Side-chain swaps in a minibinder against a DUF4406 domain

An arginine set in a proline-rich loop is the landmark of this site on the DUF4406 domain-containing protein from Actinomycetaceae. The starting 63-residue minibinder hydrogen-bonded to it through backbone groups and laid its first helix across the neighboring target helix and strands. All structures and binding outcomes here were predicted by computation, and none was measured.

Target sequence: MSFMIVAGGFHNGEVRGDGKADAYEVLRPYIVEEDPQPRTPRLPSPEDPYNVEEELVNATNHLHLHLKGPEIKATIGLFEDSMTAERFGGDRVCDLLVEAARAANWVIIAPGSPTCITRESQRKHLPPDLAEHVALVASGYDLIEAFDTEV

Starting binder: MTRREIILKFYLRNLLVDIQYHGKKEPVLKILEDLSDDDKEFFEKEFDKVFDRVKKKYPELFN

Backbone model:
């Protein structure tokens, strides 16, 4: 099974954060490879509702990290205000993801699962649609249990 | 903004990363396999819109 876990920062209902360096320090012992930066497009003025040009800049500036360690494997896209994890495996990888998200002050989300807060103080900053079903997670076990809950 | 529209913002970041590395959407499409049919249809539609827009505007990412 492959799916993607997202962790991201929220402030007053909007995606916002500067936790990239904090998450990086948690992940750093397990980084075995960092991909080169991707190709940079030539950017015109923004003109669409998803602001594609801004997101292309975000993608250009992300860190694409390959993690490996005892009971840990993952590919991480690390952005200023969020990270995504895919191709992950091992009995300890979810512990690492929770630890990195907590260090960055990020919540963990996936479709069909409760919003996983890693600190209670994050709850008040969630947009209403993420605040409807919330679980506090402190470990990989808590995260896995939360993902087994359909909402 | 609905929950899955919020999640879409983050998923689109990975779509753009895949495009900028390889001009492909295949890796992020795999994450949709485990979703409900309704969510899968929603994300596939939104990914196709963004993919086509980027392909037209930034063809250099697809060679």
């Amino acid at each position: 099974m492959s799916f993607m876990i997202v962790a991201g920062g929220f402030h007053n209902g909007e995606v916002r954060g500067d936790g990239k360096a904090d998450a990086y320090e948690v992940l750093r012992p397990y980084i075995v490879e960092e991909d080169p930066q991707p190709r940079t497009p030539r950017l015109p003025s923004p003109e669409d509702p998803y602001n594609v040009e801004e997101e292309l800049v975000n993608a250009t500036n992300h860190l694409h990290l390959h993690l490996k360690g005892p009971e840990i494997k993952a590919t991480i896209g690390l952005f200023e205000d969020s990270m995504t994890a895919e191709r992950f495996g091992g009995d300890r990888v979810c512990d690492l993801l929770v630890e990195a998200a907590r260090a960055a002050n990020w919540v963990i989300i996936a479709p069909g699962s409760p919003t996983c807060i890693t600190r209670e103080s994050q709850r008040k900053h969630l947009p209403p649609d993420l605040a409807e079903h919330v679980a506090l997670v402190a470990s990989g076990y808590d995260l896995i249990e939360a993902f087994d809950t359909e909402v | 903004m609905t929950r899955r529209e919020i999640i879409l913002k983050f998923y689109l970041r990975n779509l753009l990363v895949d495009i900028q590395y390889h001009g492909k959407k295949e890796p992020v499409l795999k994450i949709l396999e485990d979703l409900s049919d309704d969510d899968k249809e929603f994300f596939e539609k939104e990914f196709d819109k963004v993919f086509d827009r980027v392909k037209k505007k930034y063809p250099e990412l697809f060679n």

Swaps were made in the binder, and the residues they touched are the target's unless stated otherwise. Each candidate was built on the current lead, initially the starting design, and compared with it.

The first candidate combined K57R and E60D. Lys57, in the third helix, had formed salt bridges with Glu47 and Glu53, and the backbone of Glu60 had bonded to Arg39. The candidate matched the current lead in silico and was not kept. Arg57 retained the Glu53 bridge, while Asp60 only grazed Arg39. Both swaps preserved charge, which may explain the tolerance.

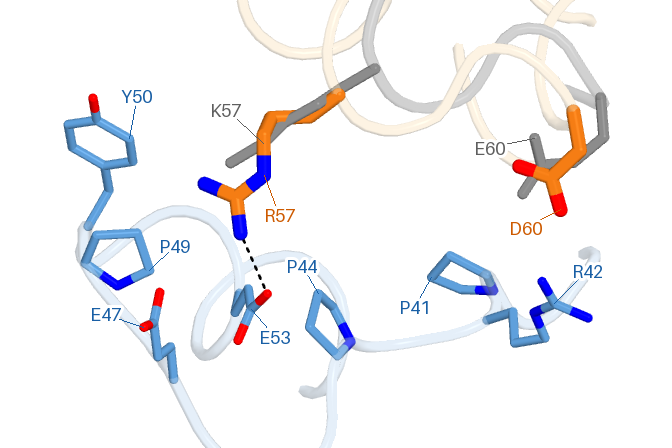
K57R and E60D near target Arg42, Glu47 and Glu53, with old side chains gray, new ones orange and target residues blue. Only one of the repeated predictions is pictured each time, with dashes for its possible hydrogen bonds; the text counts only contacts that most of the models share.

Q20R came with E60L. Gln20, in the first helix, had rested against Pro38 and Leu56 and hydrogen-bonded to Arg39 and Thr60, while Glu60 had also bonded to Arg39. This pair underperformed in silico. Arg20 made only glancing contacts and Leu60 no lasting ones. A long cation may suit this largely nonpolar hollow poorly, though neither swap was tested alone.

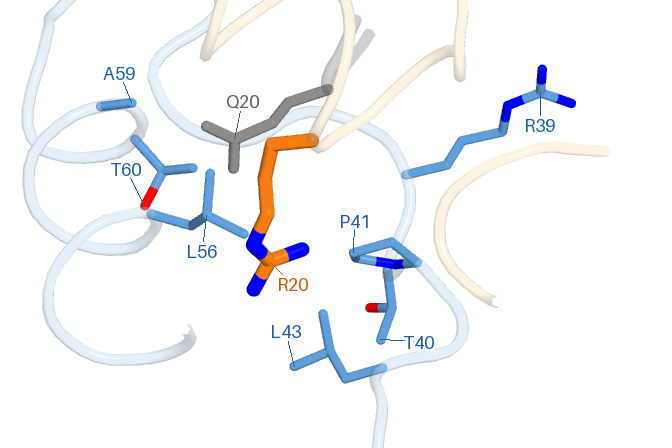
Q20R with target Arg39, Pro41, Leu56 and Thr60.

R53K shortened a third-helix arginine that had been salt-bridged to Asp48. The computed result was level with the current lead, which stayed. Lys53 made no persistent contact, so the bridge appeared dispensable.

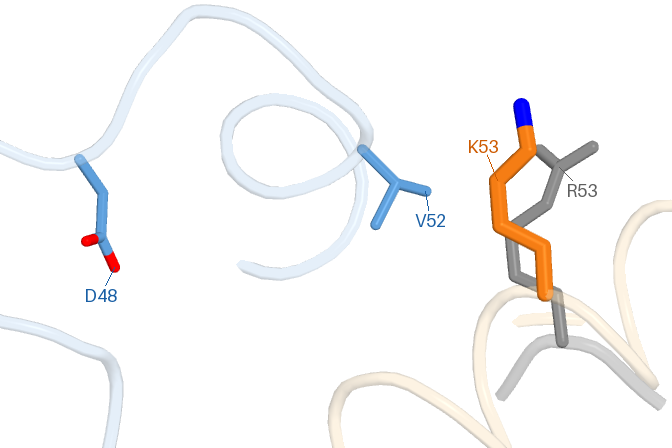
R53K with target Asp48 and Val52.

N14Q was then joined to R53K. Besides the Asp48 bridge, this involved first-helix Asn14, which had touched Met4 and hydrogen-bonded to Thr84 and Glu86. In silico the candidate tied, and it was set aside. Gln14 kept Met4 and the Thr84 bond, and Lys53 now reached Asp48. The bond to Glu86 seemed to matter little.

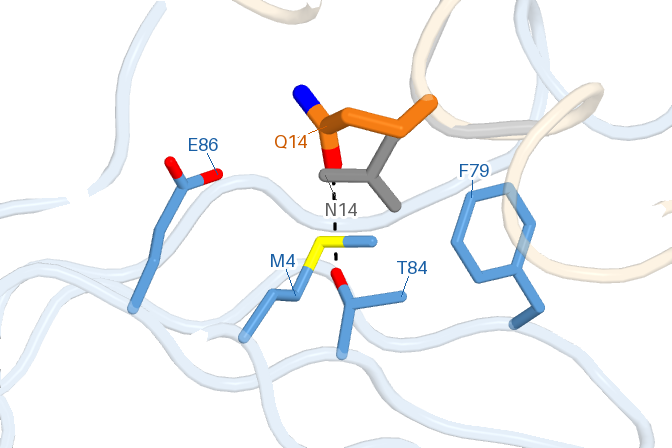
N14Q with target Met4, Thr84 and Glu86.

Another candidate carried L16Q and F62M. Leu16 had lain against Glu55 and Leu56 of the target helix, whereas Phe62, near the binder's end, had merely brushed Arg39. It underperformed the current lead in silico. Gln16 kept both neighbors and bonded to the Leu56 backbone, Met62 made no stable contact, and binder Gln20 lost hydrogen bonds. Added polarity on this helix face may have been costly, but the swaps were not separated.

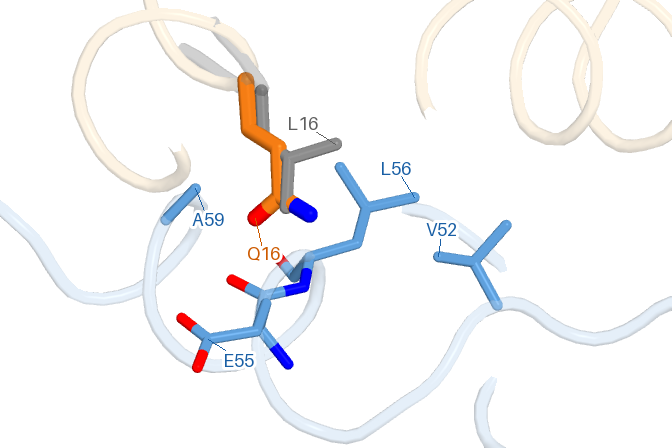
L16Q with target Glu55, Leu56 and Ala59.

V17D altered a first-helix valine seated against Ala59, His62 and Phe79. In silico, the aspartate underperformed. It hydrogen-bonded to His62 and His64 but left Ala59 and Phe79, and binder Gln20 again lost hydrogen bonds. The new bonds probably did not repay the cost of stripping water from a carboxylate.

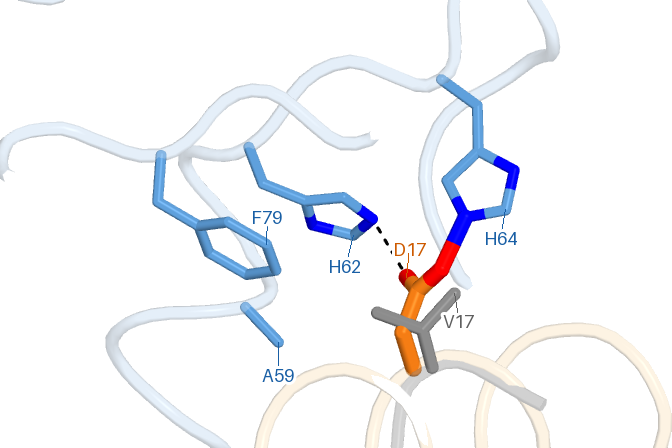
V17D with target Ala59, His62, His64 and Phe79.

N14T and I31D were tried together. Asn14 had bonded to Thr84 and Glu86, and Ile31, in the second helix, had leaned on Phe3 and Met4. Predicted performance was essentially unchanged, and neither was adopted. Thr14 kept only Met4. Asp31 gained a backbone bond to Phe3 but sat near the like-charged Glu86, so gains and losses may have cancelled.

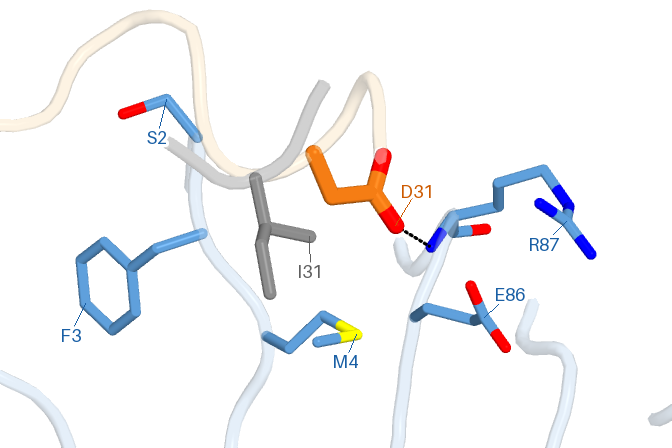
I31D with target Phe3, Met4 and Glu86.

Q20L was paired with V50T. Gln20 had contacted Pro38, Arg39, Leu56 and Thr60, while third-helix Val50 had only skimmed Val52. The candidate outperformed in silico and became the current lead, carrying both swaps forward. Leu20 nestled among Pro38, Pro41, Leu56, Ala59 and Thr60 and kept its backbone bond to Arg39. Thr50 made no lasting contact. Nonpolar filling of the hollow is the likelier cause, although Q20L was never isolated.

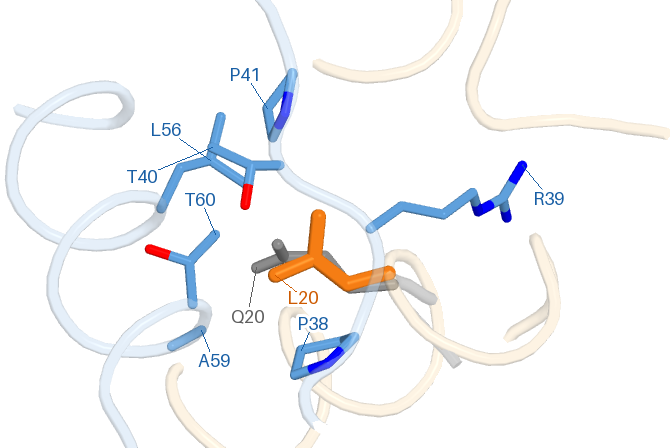
Q20L with target Pro38, Pro41, Leu56, Ala59 and Thr60.

E60R reversed the charge of the loop glutamate whose backbone had bonded to Arg39. The result underperformed in silico. Arg60 found no regular partner, and binder Lys57 lost its bridge to Glu53. Since E60D had weakened the Arg39 contact without evident cost, the likelier problem was positive charge near Arg39 and Arg42.

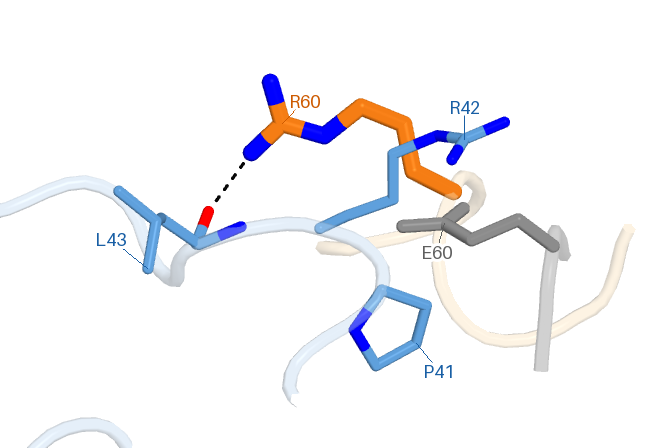
E60R with target Pro41, Arg42 and Leu43.

K30A and I31N changed adjacent second-helix residues, of which Lys30 had grazed Ser2 and Ile31 had touched Met4. Together they underperformed by a wide margin in silico. Asn31 and the Ala30 backbone both bonded to Ser2, while binder Tyr11 lost its bond to the Met4 backbone and binder Leu20 left Thr60. The contacts did not reveal which swap was responsible.

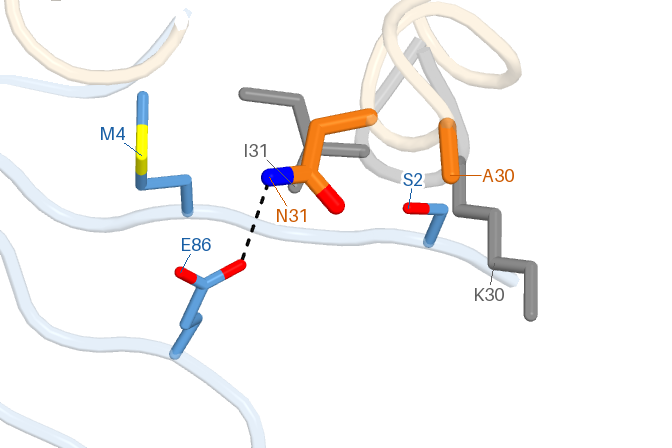
I31N and K30A with target Ser2, Met4 and Glu86.

I31N was also made alone, replacing the isoleucine that lay on Met4. It greatly outperformed in silico and became the current lead. Asn31 stayed on Met4 and hydrogen-bonded to Glu86, which binder Asn14 released, and binder Val28 joined the packing on Met4. A neutral amide plausibly suits this spot beside a carboxylate. The comparison implicated K30A in the preceding loss, at least alongside Asn31, though the slight contact of Lys30 did not explain why.

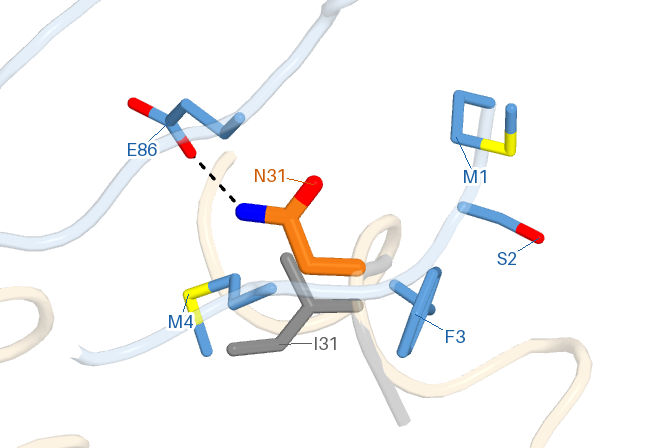
I31N with target Phe3, Met4 and Glu86.

N14Q returned with Y58E. Asn14 had touched Met4 and bonded to Thr84, and the loop residue Tyr58 had lain against Pro41, Glu53 and Leu56, hydrogen-bonding to Glu53. This combination underperformed in silico. Gln14 kept those contacts, whereas Glu58 held Pro41 and bonded to the Arg42 backbone but left Glu53 and Leu56. N14Q had been tolerated earlier, so the missing ring was the more probable cause.

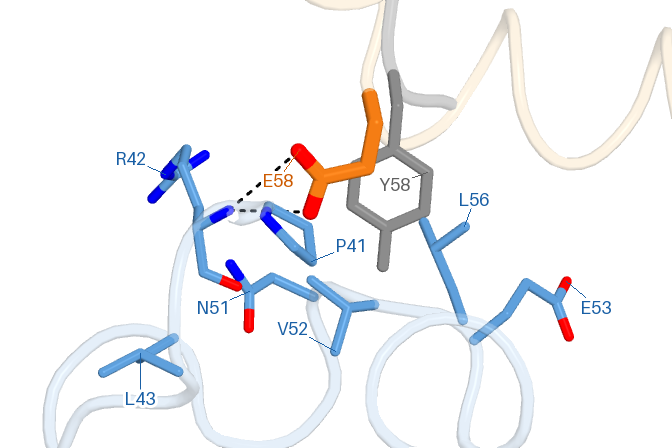
Y58E with target Pro41, Arg42, Glu53 and Leu56.

R3I was combined with K30S. Arg3, at the start of the first helix, had bonded to Thr115 and the Ser113 backbone and rested on Pro114 and Leu130. Lys30 had lightly touched Ser2. The candidate underperformed severely in silico, and no reliable complex was predicted. Isoleucine cannot supply the arginine's side-chain hydrogen bonds, but losing Lys30 may also have contributed.

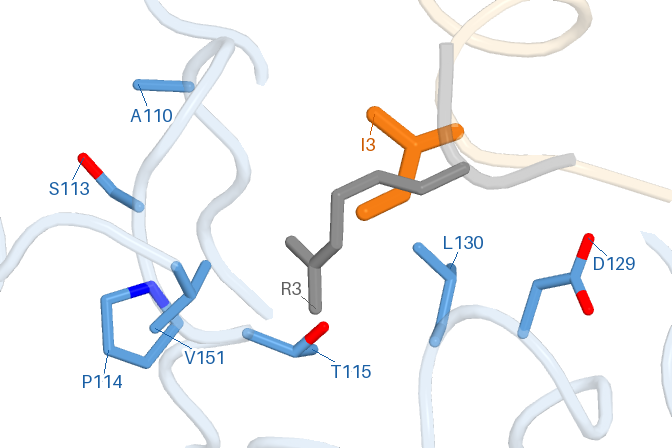
R3I with target Ser113, Pro114, Thr115 and Leu130.

Y21R and L61Y flanked the proline-rich loop. Tyr21 had bonded to the Pro36 backbone and contacted Pro38, His62 and His64, while Leu61 had contacted Arg39 and Pro41. In silico the pair underperformed heavily. Arg21 kept Pro36 and Pro38 but lost the histidines, whereas Tyr61 retained its contacts and added a bond to the Arg42 backbone. Lost aromatic packing at position 21 is a plausible but unisolated explanation.

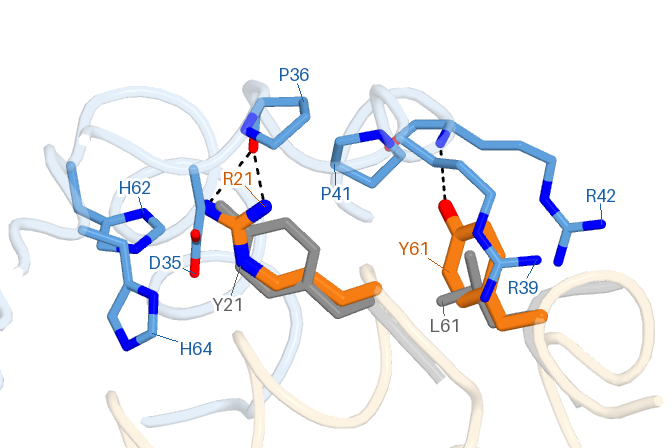
Y21R and L61Y with target Pro36, Arg39, Pro41, His62 and His64.

I6V and L12E both fell in the first helix. Ile6 had sat against target Phe10, Pro127 and Leu130, and Leu12 had just reached Tyr50. The candidate greatly underperformed in silico. Val6 lost Pro127, Glu12 had no consistent partner, and the binder's own Phe10 lost target Gly8, Phe10 and Ile109. Either swap might have unsettled the helix in this hydrophobic patch.

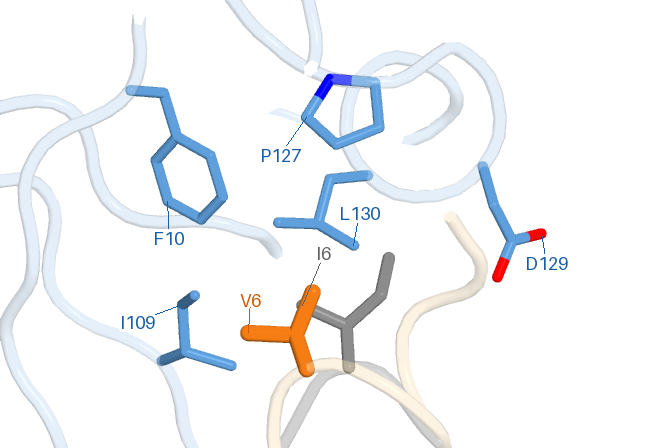
I6V with target Phe10, Pro127 and Leu130.

N14D put an acid in place of the amide that had touched Met4 and bonded to Thr84. It underperformed in silico by a large margin. Asp14 lost the Thr84 bond and lay close to Glu86. Threonine had also lacked that bond without evident harm, so charge repulsion was the likelier reason.

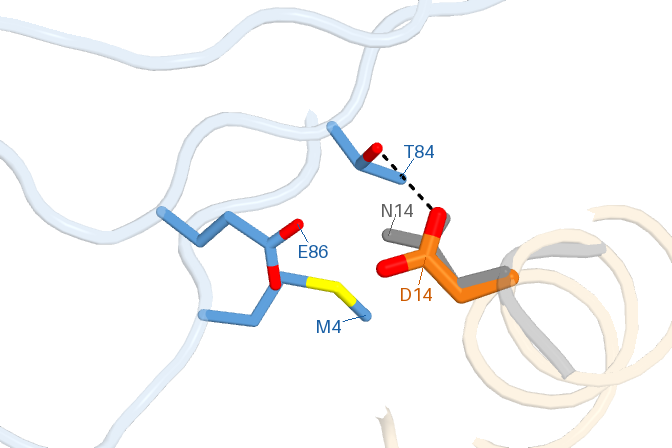
N14D with target Met4, Thr84 and Glu86.

R13G accompanied N31D. First-helix Arg13 had formed salt bridges with Glu55 and Asp81, bonded to Ser82 and lain on Phe79, while Asn31 had touched Met4 and bonded to Glu86. The prediction was of severe underperformance, with no dependable binding mode. Glycine removes that arginine network and tends to loosen helices, and aspartate could repel Glu86. Their shares remained unresolved.

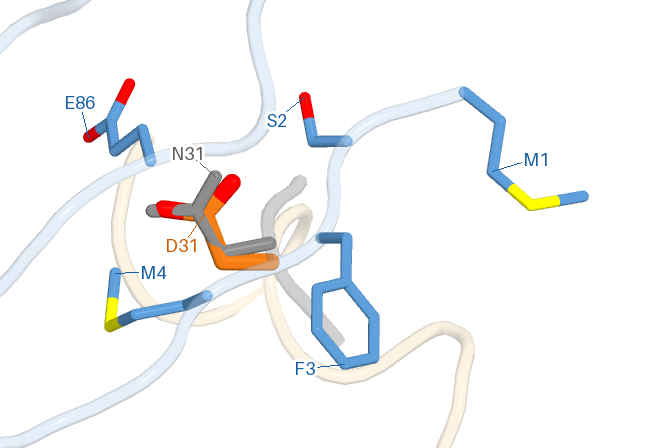
N31D with target Phe3, Met4 and Glu86.

Y58K replaced the tyrosine that had spanned Pro41, Glu53 and Leu56. Lysine underperformed drastically in silico, and the binder could not be placed with confidence. With glutamate also faring poorly here, the position seemed to need the ring more than either charge.

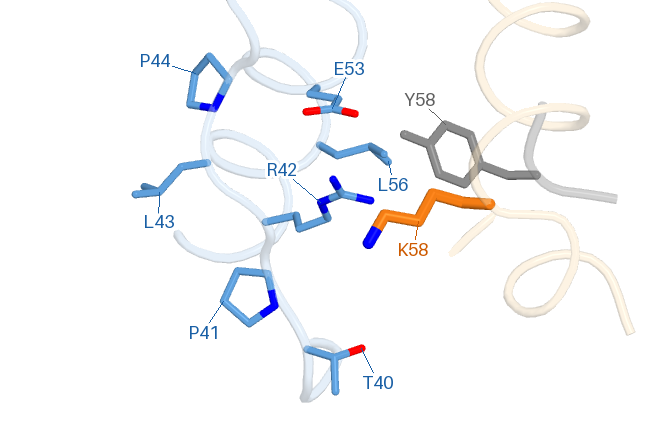
Y58K with target Pro41, Glu53 and Leu56.

The best design overall carried Q20L, V50T and I31N. It far outperformed the start in silico, with a confidently predicted interface.

Final binder: MTRREIILKFYLRNLLVDILYHGKKEPVLKNLEDLSDDDKEFFEKEFDKTFDRVKKKYPELFN

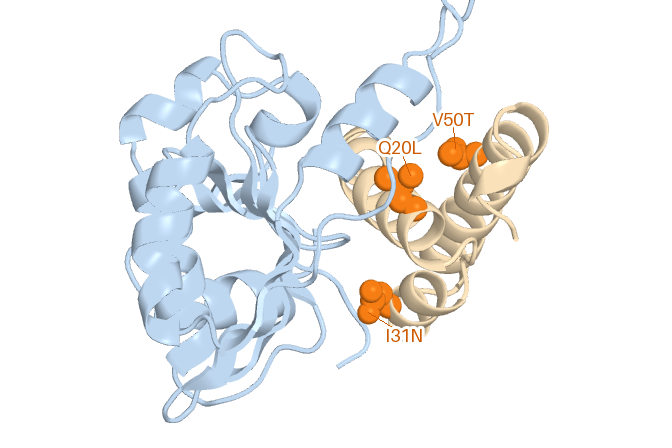
The final complex, with the target pale blue, the binder pale orange and side chains differing from the start as orange spheres.

The predictions favored a first helix with a nonpolar face: binder Ile6, Ile7, Phe10 and Tyr11 over the target's strands and adjoining loops, and Leu16, Val17 and Leu20 along its helix. Binder Arg3 reached target Thr115, and Arg13 reached Glu55 and Asp81. Most of these roles were inferred from contacts or paired swaps. Around the proline-rich loop, the predictions favored tyrosine at binder position 58 and probably 21, with backbone bonds to target Arg39. Beside target Met4 and Glu86 they favored neutral polar side chains at binder positions 14 and 31, especially Asn31 with Lys30 retained. They disfavored aspartate at binder positions 14 and 17, arginine at 60 and probably 20, and a charged replacement for Tyr58, while conservative swaps at 53, 57 and 60 made little computed difference.